Tuning a minibinder against an SH3b domain-containing protein

The binder covers a surface of its target, an SH3b domain-containing protein, that is built mostly from beta strands. An exposed strand edge offers backbone hydrogen bonds, with aromatic and charged side chains around it. All structures and binding effects here are computed predictions, and none was measured.

Target sequence: MIKKQKWFPLLFFCFISSFAYADFMSVNADQAFLHEAPSGSTKKSFIVTKGYPLEVIVSLKEWKKVKDHEGLINWIKTSDLSSKRTVLNLKGDNPIYLEPSSASPILAKVNENVTLELLDAKKIDDWVKVYSKVGDIEGFIKATDLWGIK

Starting minibinder, 67 residues: MTLEEFIERLKENLDDIEDLIEDKKDPDVTVTIEAIKDKPGNLRLTISRKDGDIIAEYEFQVRLAEQ

Predicted complex (target, then binder):
């Protein structure tokens, strides 16, 4: 009795594109330097202050490669970053609402380049929940007006 | 906070930028920090010897996390 030939399953070679896993972090130190390379002796052209949002595109042990809201790439010491999420407001005179609706009451208006704490990274439609230290305000703002959200 | 307020804070707390100022412990050096008149949002940091010789000069663009 002839045994059935063993079937080898076809191997699908899936090219998984290496996506840099982008995490948003904020500056933890009162001020920090952005460097051209992951070394303390390299050129520094930027100072960023506490709470400034940055997109992490590469993580090393002591250094992170980061992108800013203008798309510039630099390096920052890992010890100068926090996992606390912040966002940069890009729209002048931008309302923060009580509810995730433009029909709800306006709690405050924020100037262009104001930094806000991101309370929840999950959007409700086009809205995110933020906290402003000025006025101690918690409310909803249009996500498309912000930098620091995927 | 304004750039000018940030500069005054730096002048009061030079230890906060220690990595940049390698020779700050040298009693013969002076650190000067000033806004650049023709470049809004930029500051110049100068390290000089007592006799006025410039040891190092840096220009930074400041990204303030404004509230």
């Amino acid at each position: 009795m002839i045994k059935k030939q063993k079937w080898f399953p076809l191997l699908f070679f899936c090219f998984i594109s290496s996506f840099a896993y982008a995490d948003f972090m904020s500056v933890n130190a009162d001020q920090a330097f952005l460097h051209e390379a992951p070394s303390g002796s390299t050129k520094k052209s930027f100072i960023v202050t506490k709470g400034y949002p940055l997109e992490v595109i590469v993580s090393l042990k002591e250094w992170k490669k980061v992108k800013d809201h203008e798309g510039l790439i630099n390096w920052i010491k890992t010890s100068d970053l926090s996992s606390k999420r912040t966002v940069l407001n890009l729209k002048g005179d931008n309302p923060i609402y009580l509810e995730p609706s433009s029909a709800s009451p306006i709690l405050a208006k924020v100037n262009e380049n104001v930094t806000l704490e991101l309370l929840d990274a999950k959007k409700i439609d086009d809205w995110v929940k933020v906290y402003s230290k000025v006025g101690d305000i918690e409310g909803f703002i249009k996500a498309t007006d912000l930098w620091g959200i995927k | 906070m304004t750039l000018e307020e940030f500069i005054e804070r730096l002048k009061e707390n030079l230890d906060d930028i220690e990595d940049l100022i390698e020779d700050k412990k040298d009693p013969d050096v002076t650190v000067t920090i000033e806004a650049i008149k023709d470049k809004p949002g930029n500051l110049r940091l100068t390290i000089s010897r007592k006799d006025g010789d410039i040891i190092a000069e840096y220009e930074f663009q400041v990204r303030l996390a404004e509230q």

The binder's third strand, including Phe60, Gln61 and Arg63, runs along target Ser45 to Thr49. Its first two helices cover target Gln31 and Phe33, and its tail reaches target Thr115. Each trial makes a set of swaps in the best design so far, called the incumbent.

Trial 1. With D19E/E66T in place, predicted binding rises. In the binder's second helix, Glu19 keeps the aspartate's salt bridge to target Lys77 and also rests against target Phe33, plausibly thanks to its extra methylene. Binder Thr66 retains the backbone hydrogen bond to target Thr115. Neither swap is tested alone, and both pass into the new incumbent.

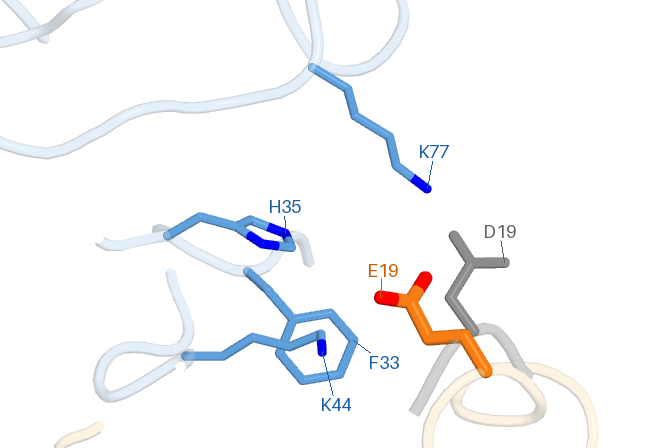
D19E near target Phe33 and Lys77, with the old side chain gray, the new one orange and target residues blue. These views use one predicted model apiece and draw its polar contacts as dashes; some don't hold up in repeat predictions, and the text doesn't count them.

Trial 2. Our model suggests that Q61E/R63K/T66N greatly hinders recognition of the target. Binder Lys63 keeps the salt bridges to target Asp68 and Glu70 but lacks arginine's hydrogen bond to target Tyr52. Binder residue 61 loses its backbone pairing with target Ser45, while binder Asn66 still pairs with target Thr115. This trial alone cannot apportion the loss.

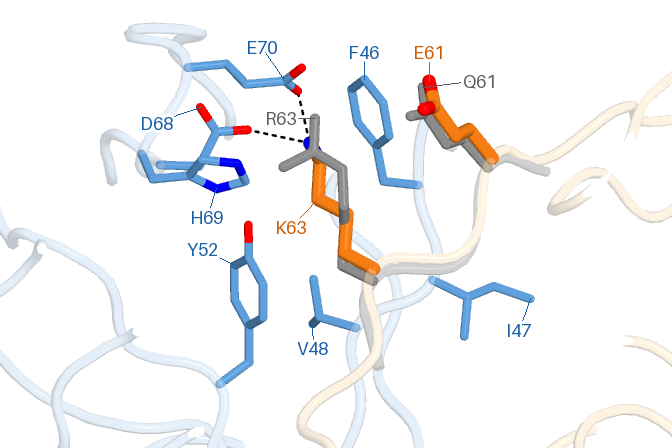
R63K and Q61E beside target Phe46, Tyr52, Asp68 and Glu70.

Trial 3. Carrying Q61E/R63K, the binder is predicted to bind much like the incumbent, which stays. The bond to target Tyr52 is again missing and binder Glu61 approaches the like-charged target Glu70, but pairing with target Ser45 survives. The comparison implicates T66N in the previous large loss, although that residue's own contact does not explain why.

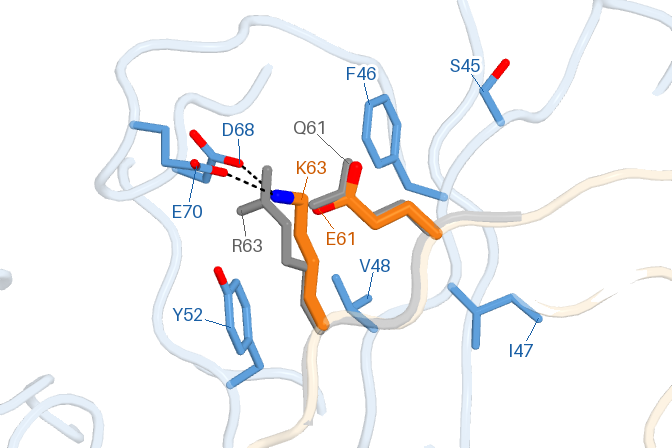
R63K and Q61E along target Ser45 to Val48, near Tyr52 and Glu70.

Trial 4. For F6L/A35P/T66N, the computed consequence for complex formation is a loss. In the binder's first helix, Leu6 still meets target Gln31 and Thr49 but falls short of Ile47, which the phenyl ring reaches. Binder Glu19 also leaves target Phe33, though binder Arg9 gains a salt bridge to target Asp30. Binder Pro35, away from the interface, may disturb the first strand. Any of the swaps could contribute.

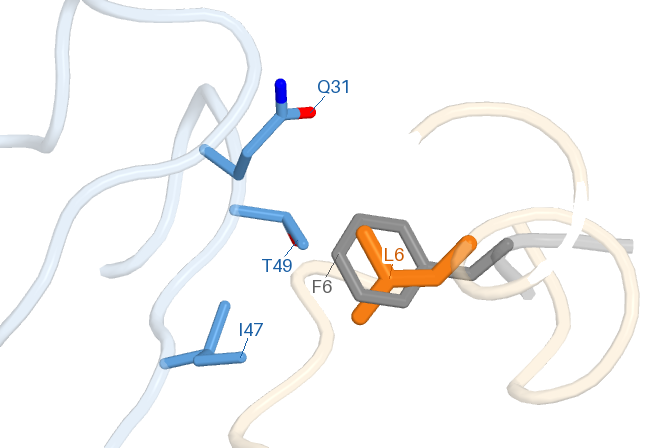
F6L among target Gln31, Ile47 and Thr49.

Trial 5. When L64M/A65Q is applied, contact with the target should weaken sharply. No reliable bound arrangement emerges, so only the old contacts can guide us. Binder Ala65 nestles against target Gly51, Tyr52 and Thr115 while its backbone bonds to target Thr49. Glutamine may be too large for that niche.

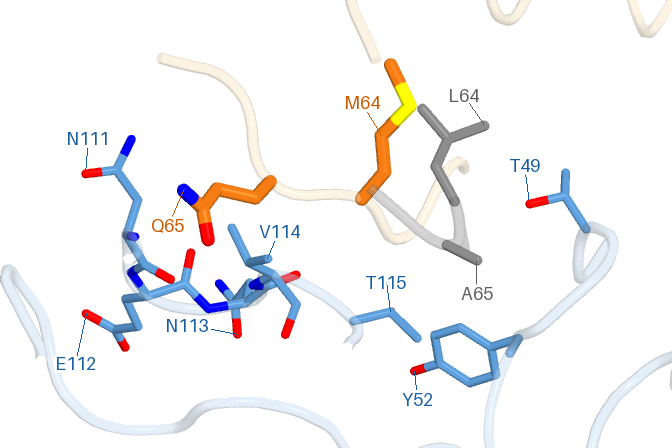
A65Q and L64M laid onto the incumbent's pose, near target Thr49, Tyr52 and Thr115.

Trial 6. With R9N/L64A/T66Q in place, predicted binding falls steeply. Binder Arg9 hydrogen-bonds to target Gln31 and the backbone of target Asp30, whereas the shorter asparagine finds no lasting partner. Contacts at binder positions 64 and 66 are essentially unchanged, so lost reach from the first helix is a plausible, unproven cause.

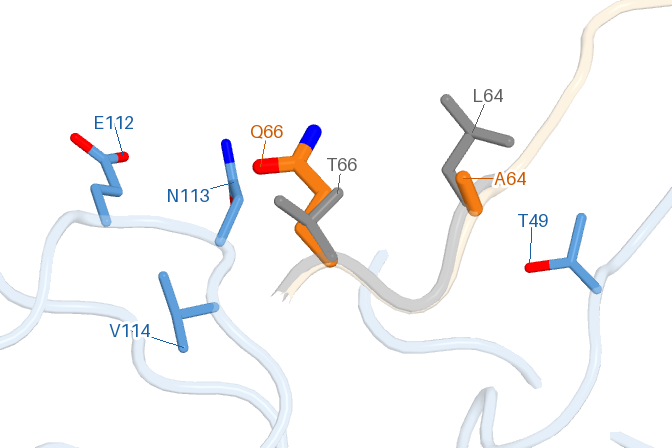
T66Q and L64A near target Thr49, Asn113 and Val114.

Trial 7. Our model suggests that D16S/Q61I has little effect on recognition. Binder Ser16 hydrogen-bonds to target Gln31, which the aspartate only grazes, while binder Arg63 loses its salt bridge to target Asp68. Binder Ile61 pairs with the target strand and leans on target Phe46 just as glutamine does, a reminder that backbone bonds can survive very different side chains. The incumbent stays.

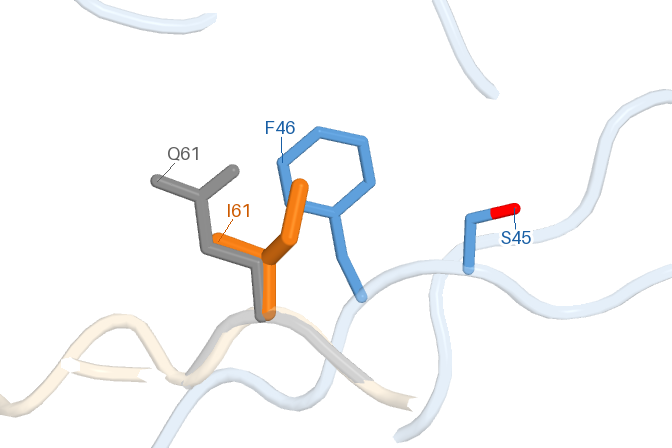
Q61I beside target Ser45 and Phe46.

Trial 8. Carrying Q61E/R63K/L64M, the binder is expected to bind about as well as the incumbent. The strand swaps behave as in trial 3. Binder Met64 settles against target Thr49, which leucine merely brushes, but the added contact brings no evident benefit, and the variant is set aside.

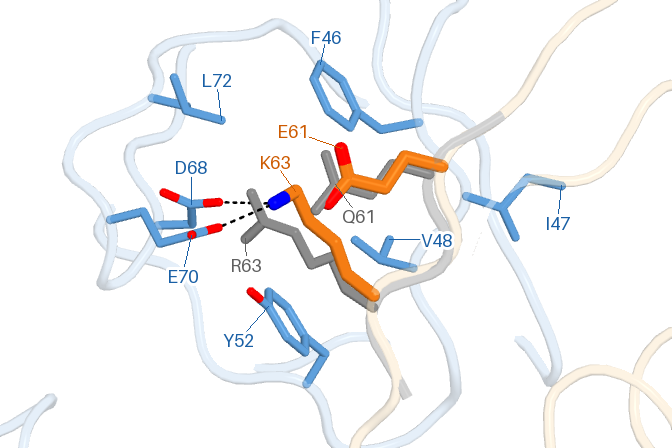
R63K and Q61E near target Phe46, Asp68, Glu70 and Leu72.

Trial 9. For R9L/Q67F, the computed effect on complex formation is a loss. Binder Leu9 cannot supply arginine's hydrogen bonds to target Asp30 and Gln31. At the tail's tip, binder Phe67 gains packing against target Gly51, Thr115 and Lys133, but binder Ala65 slips off Thr115. As in trial 6, removing Arg9 accompanies a decline, though never as a lone swap.

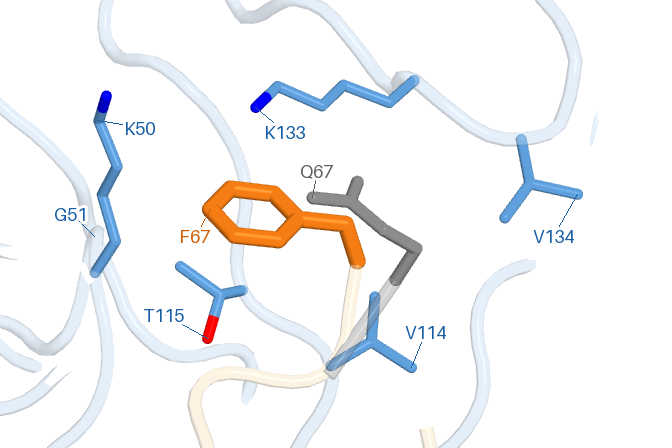
Q67F among target Gly51, Thr115 and Lys133.

Trial 10. When Q61V/L64Y/Q67Y is applied, binding is expected to weaken greatly, and the binder cannot be placed with confidence. Binder position 61 tolerates the similarly branched isoleucine in trial 7, so suspicion falls on the tyrosines. They replace residues that only skim the target and may crowd the tail, but no new contacts are available to check this.

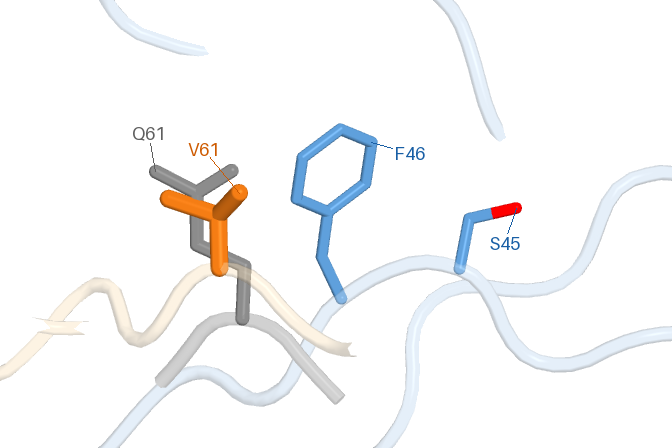
Q61V next to target Ser45 and Phe46.

Trial 11. With E22G/Q61E/R63K in place, predicted binding rises. Binder Glu61 and Lys63 make the same contacts as in trial 3, where they are neutral, so the difference points to E22G. That binder loop position has no steady contact with the target before or after, leaving the gain unexplained by contacts. Glycine may let the loop bend more comfortably. All three swaps enter the new incumbent.

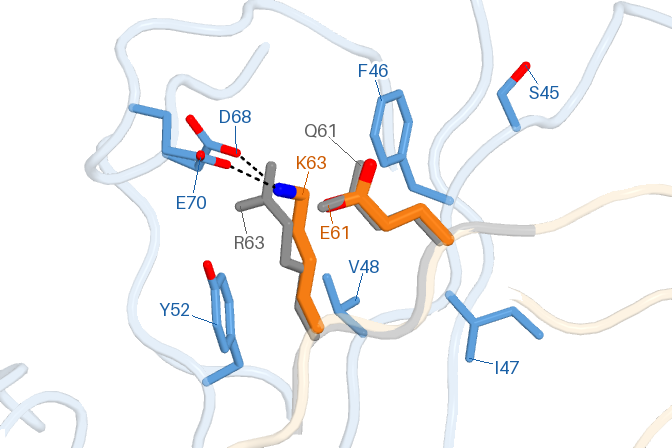
R63K and Q61E with target Phe46, Tyr52, Asp68 and Glu70.

Trial 12. Our model suggests that L45M/L64M hinders recognition. Binder Met64 again lies against target Thr49, as it does harmlessly in trial 8. Binder residue 45, in the second strand, makes no lasting target contact in either form. The interface offers no explanation, though a flexible methionine might unsettle the binder's own packing.

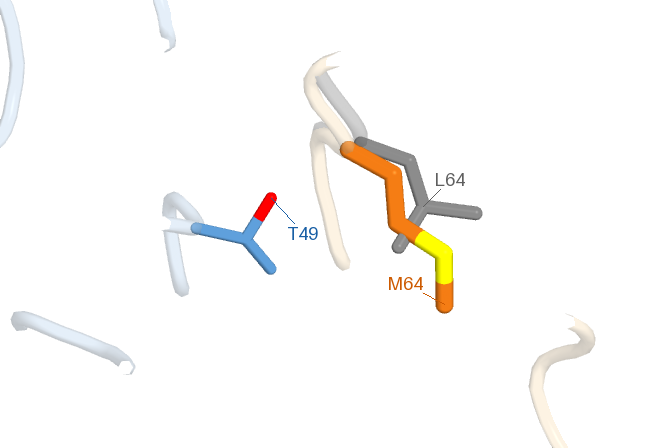
L64M beside target Thr49.

Trial 13. Carrying L64M/T66N, the binder is predicted to bind worse than the incumbent. Binder Met64 adds its contact with target Thr49, and binder Asn66 keeps the backbone bond to target Thr115, so nothing visible is lost. Still, every variant with T66N has fared worse. Beta-branched threonine may hold the extended backbone shape better than asparagine does.

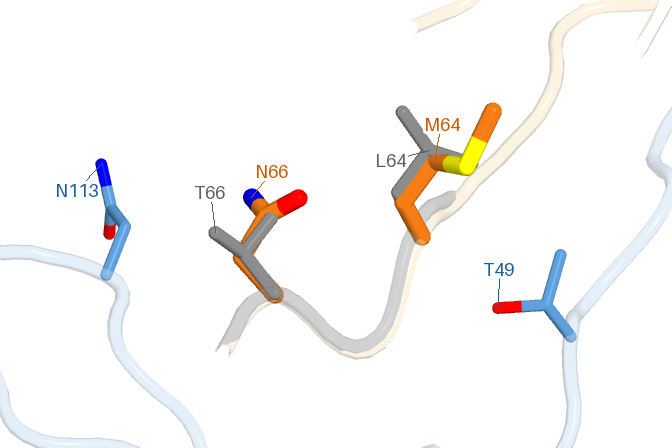
T66N and L64M near target Thr49 and Asn113.

Trial 14. For E19K/K63E/L64M, the computed consequence is a large loss, with no dependable complex. In the incumbent, binder Glu19 pairs with target Lys77, and binder Lys63 with target Asp68 and Glu70. Reversing both charges would turn attraction into repulsion at each site, a likely cause even though the effects cannot be separated.

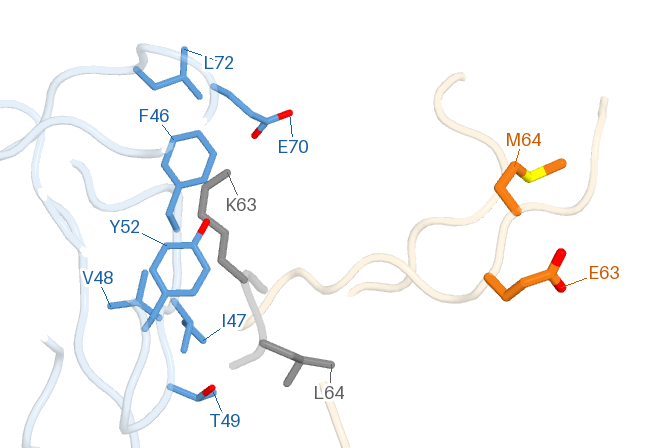
K63E and L64M laid onto the incumbent's pose, near target Thr49, Tyr52 and Glu70.

Trial 15. When D16Y/L20I/Q67M is applied, the modelled interaction weakens. Binder Tyr16 removes a negative charge near target Asp30 and rests on target Gln31, while binder Met67 engages target Thr115 and Lys133. However, binder Ile20 lacks leucine's contact with target Lys44, and binder Phe60 loses target Phe46. Looser central packing may outweigh the additions at the edges.

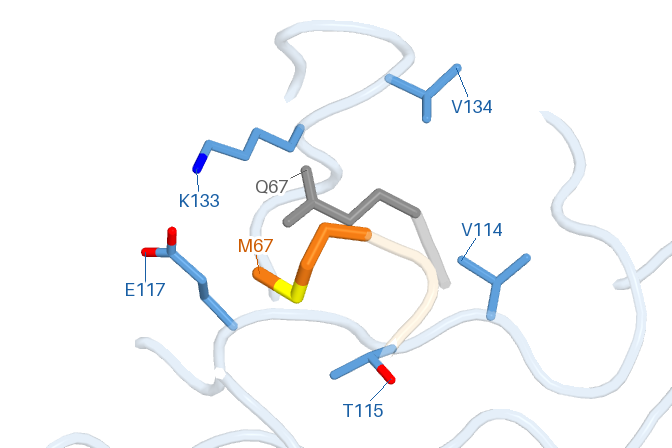
Q67M near target Thr115, Lys133 and Val134.

Trial 16. With L20V/V62S/K63L in place, predicted binding drops sharply, and the binder's position becomes uncertain. Leucine at binder position 63 cannot form lysine's salt bridges to target Asp68 and Glu70. Binder Val20 offers less reach toward target Phe33, and binder Ser62 replaces a strand-favoring valine. Each could plausibly hurt.

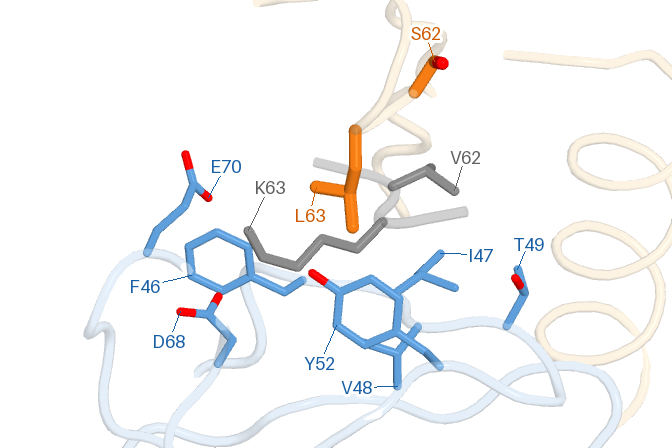
K63L and V62S laid onto the incumbent's pose, beside target Ile47, Asp68 and Glu70.

Trial 17. Our model suggests that L10P/L20V/F60K severely hinders recognition, leaving no trustworthy placement. Binder Phe60 normally spreads across target Phe33 and Lys44 to Ile47, and lysine would bring a charge into that packed patch. Proline may also break the helix where binder Leu10 meets target Gln31, and binder residue 20 is shortened again, so no single cause stands out.

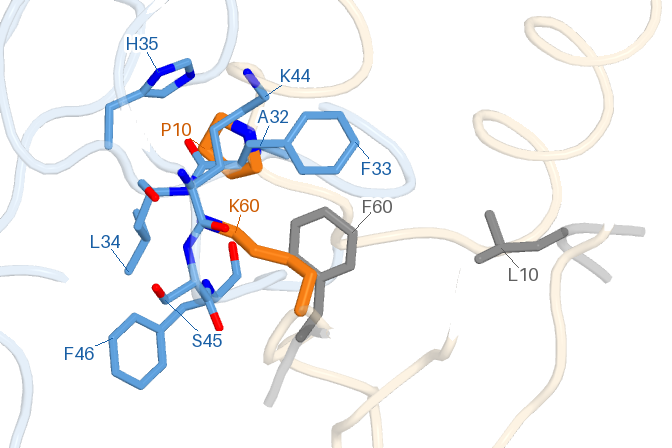
F60K and L10P laid onto the incumbent's pose, near target Phe33, Lys44 and Phe46.

Trial 18. Carrying E19Y/V62Y, the binder is predicted to bind far worse than the incumbent, with no well-defined docking. Tyrosine at binder position 19 forfeits the charge that pairs with target Lys77. Binder Val62 only lightly contacts target Ile47 and Thr49, but light contact need not mean there is room for a ring.

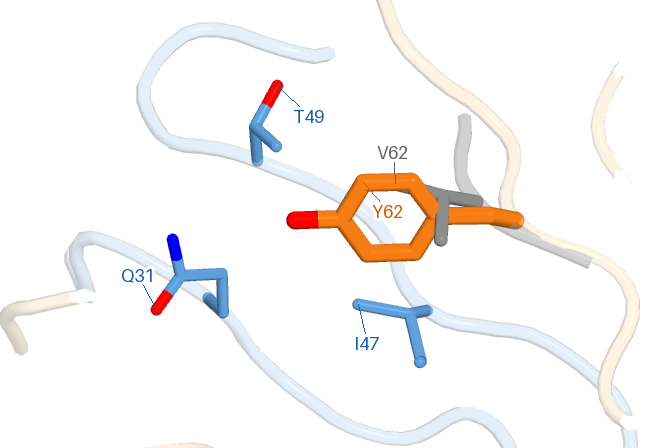
V62Y among target Gln31, Ile47 and Thr49.

The best design overall comes from trial 11 and carries D19E/E22G/Q61E/R63K/E66T. It is predicted to bind better than the start, with a confidently modelled interface.

Final sequence: MTLEEFIERLKENLDDIEELIGDKKDPDVTVTIEAIKDKPGNLRLTISRKDGDIIAEYEFEVKLATQ

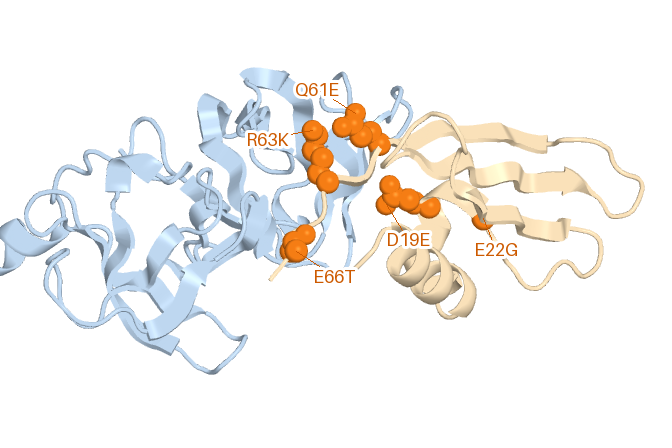
The final complex, with the target pale blue, the binder pale orange and side chains that differ from the start as orange spheres.

The predictions favor a binder whose strand pairs with target Ser45, Ile47 and Thr49 and whose tail bonds to target Thr115. They favor hydrophobic packing around target Phe33, supplied by binder Phe60 and Leu20, with binder Phe6 and Leu10 covering target Gln31. Charges are best matched: arginine or lysine at binder position 63 for target Asp68 and Glu70, and glutamate at binder position 19 for target Lys77. The better designs also keep the binder's long hydrogen-bond donor Arg9, small Ala65 and branched Thr66, while Gly22 appears to help indirectly. Binder position 61 accepts glutamine, glutamate or isoleucine.

The predictions disfavor reversed or missing charges at binder positions 19 and 63, asparagine at 66, added bulk at 62 or 65, and proline within a helix or strand. Extra contacts at binder positions 64 and 67 bring no evident gain. Because the swaps come in groups, most of these preferences remain inferences.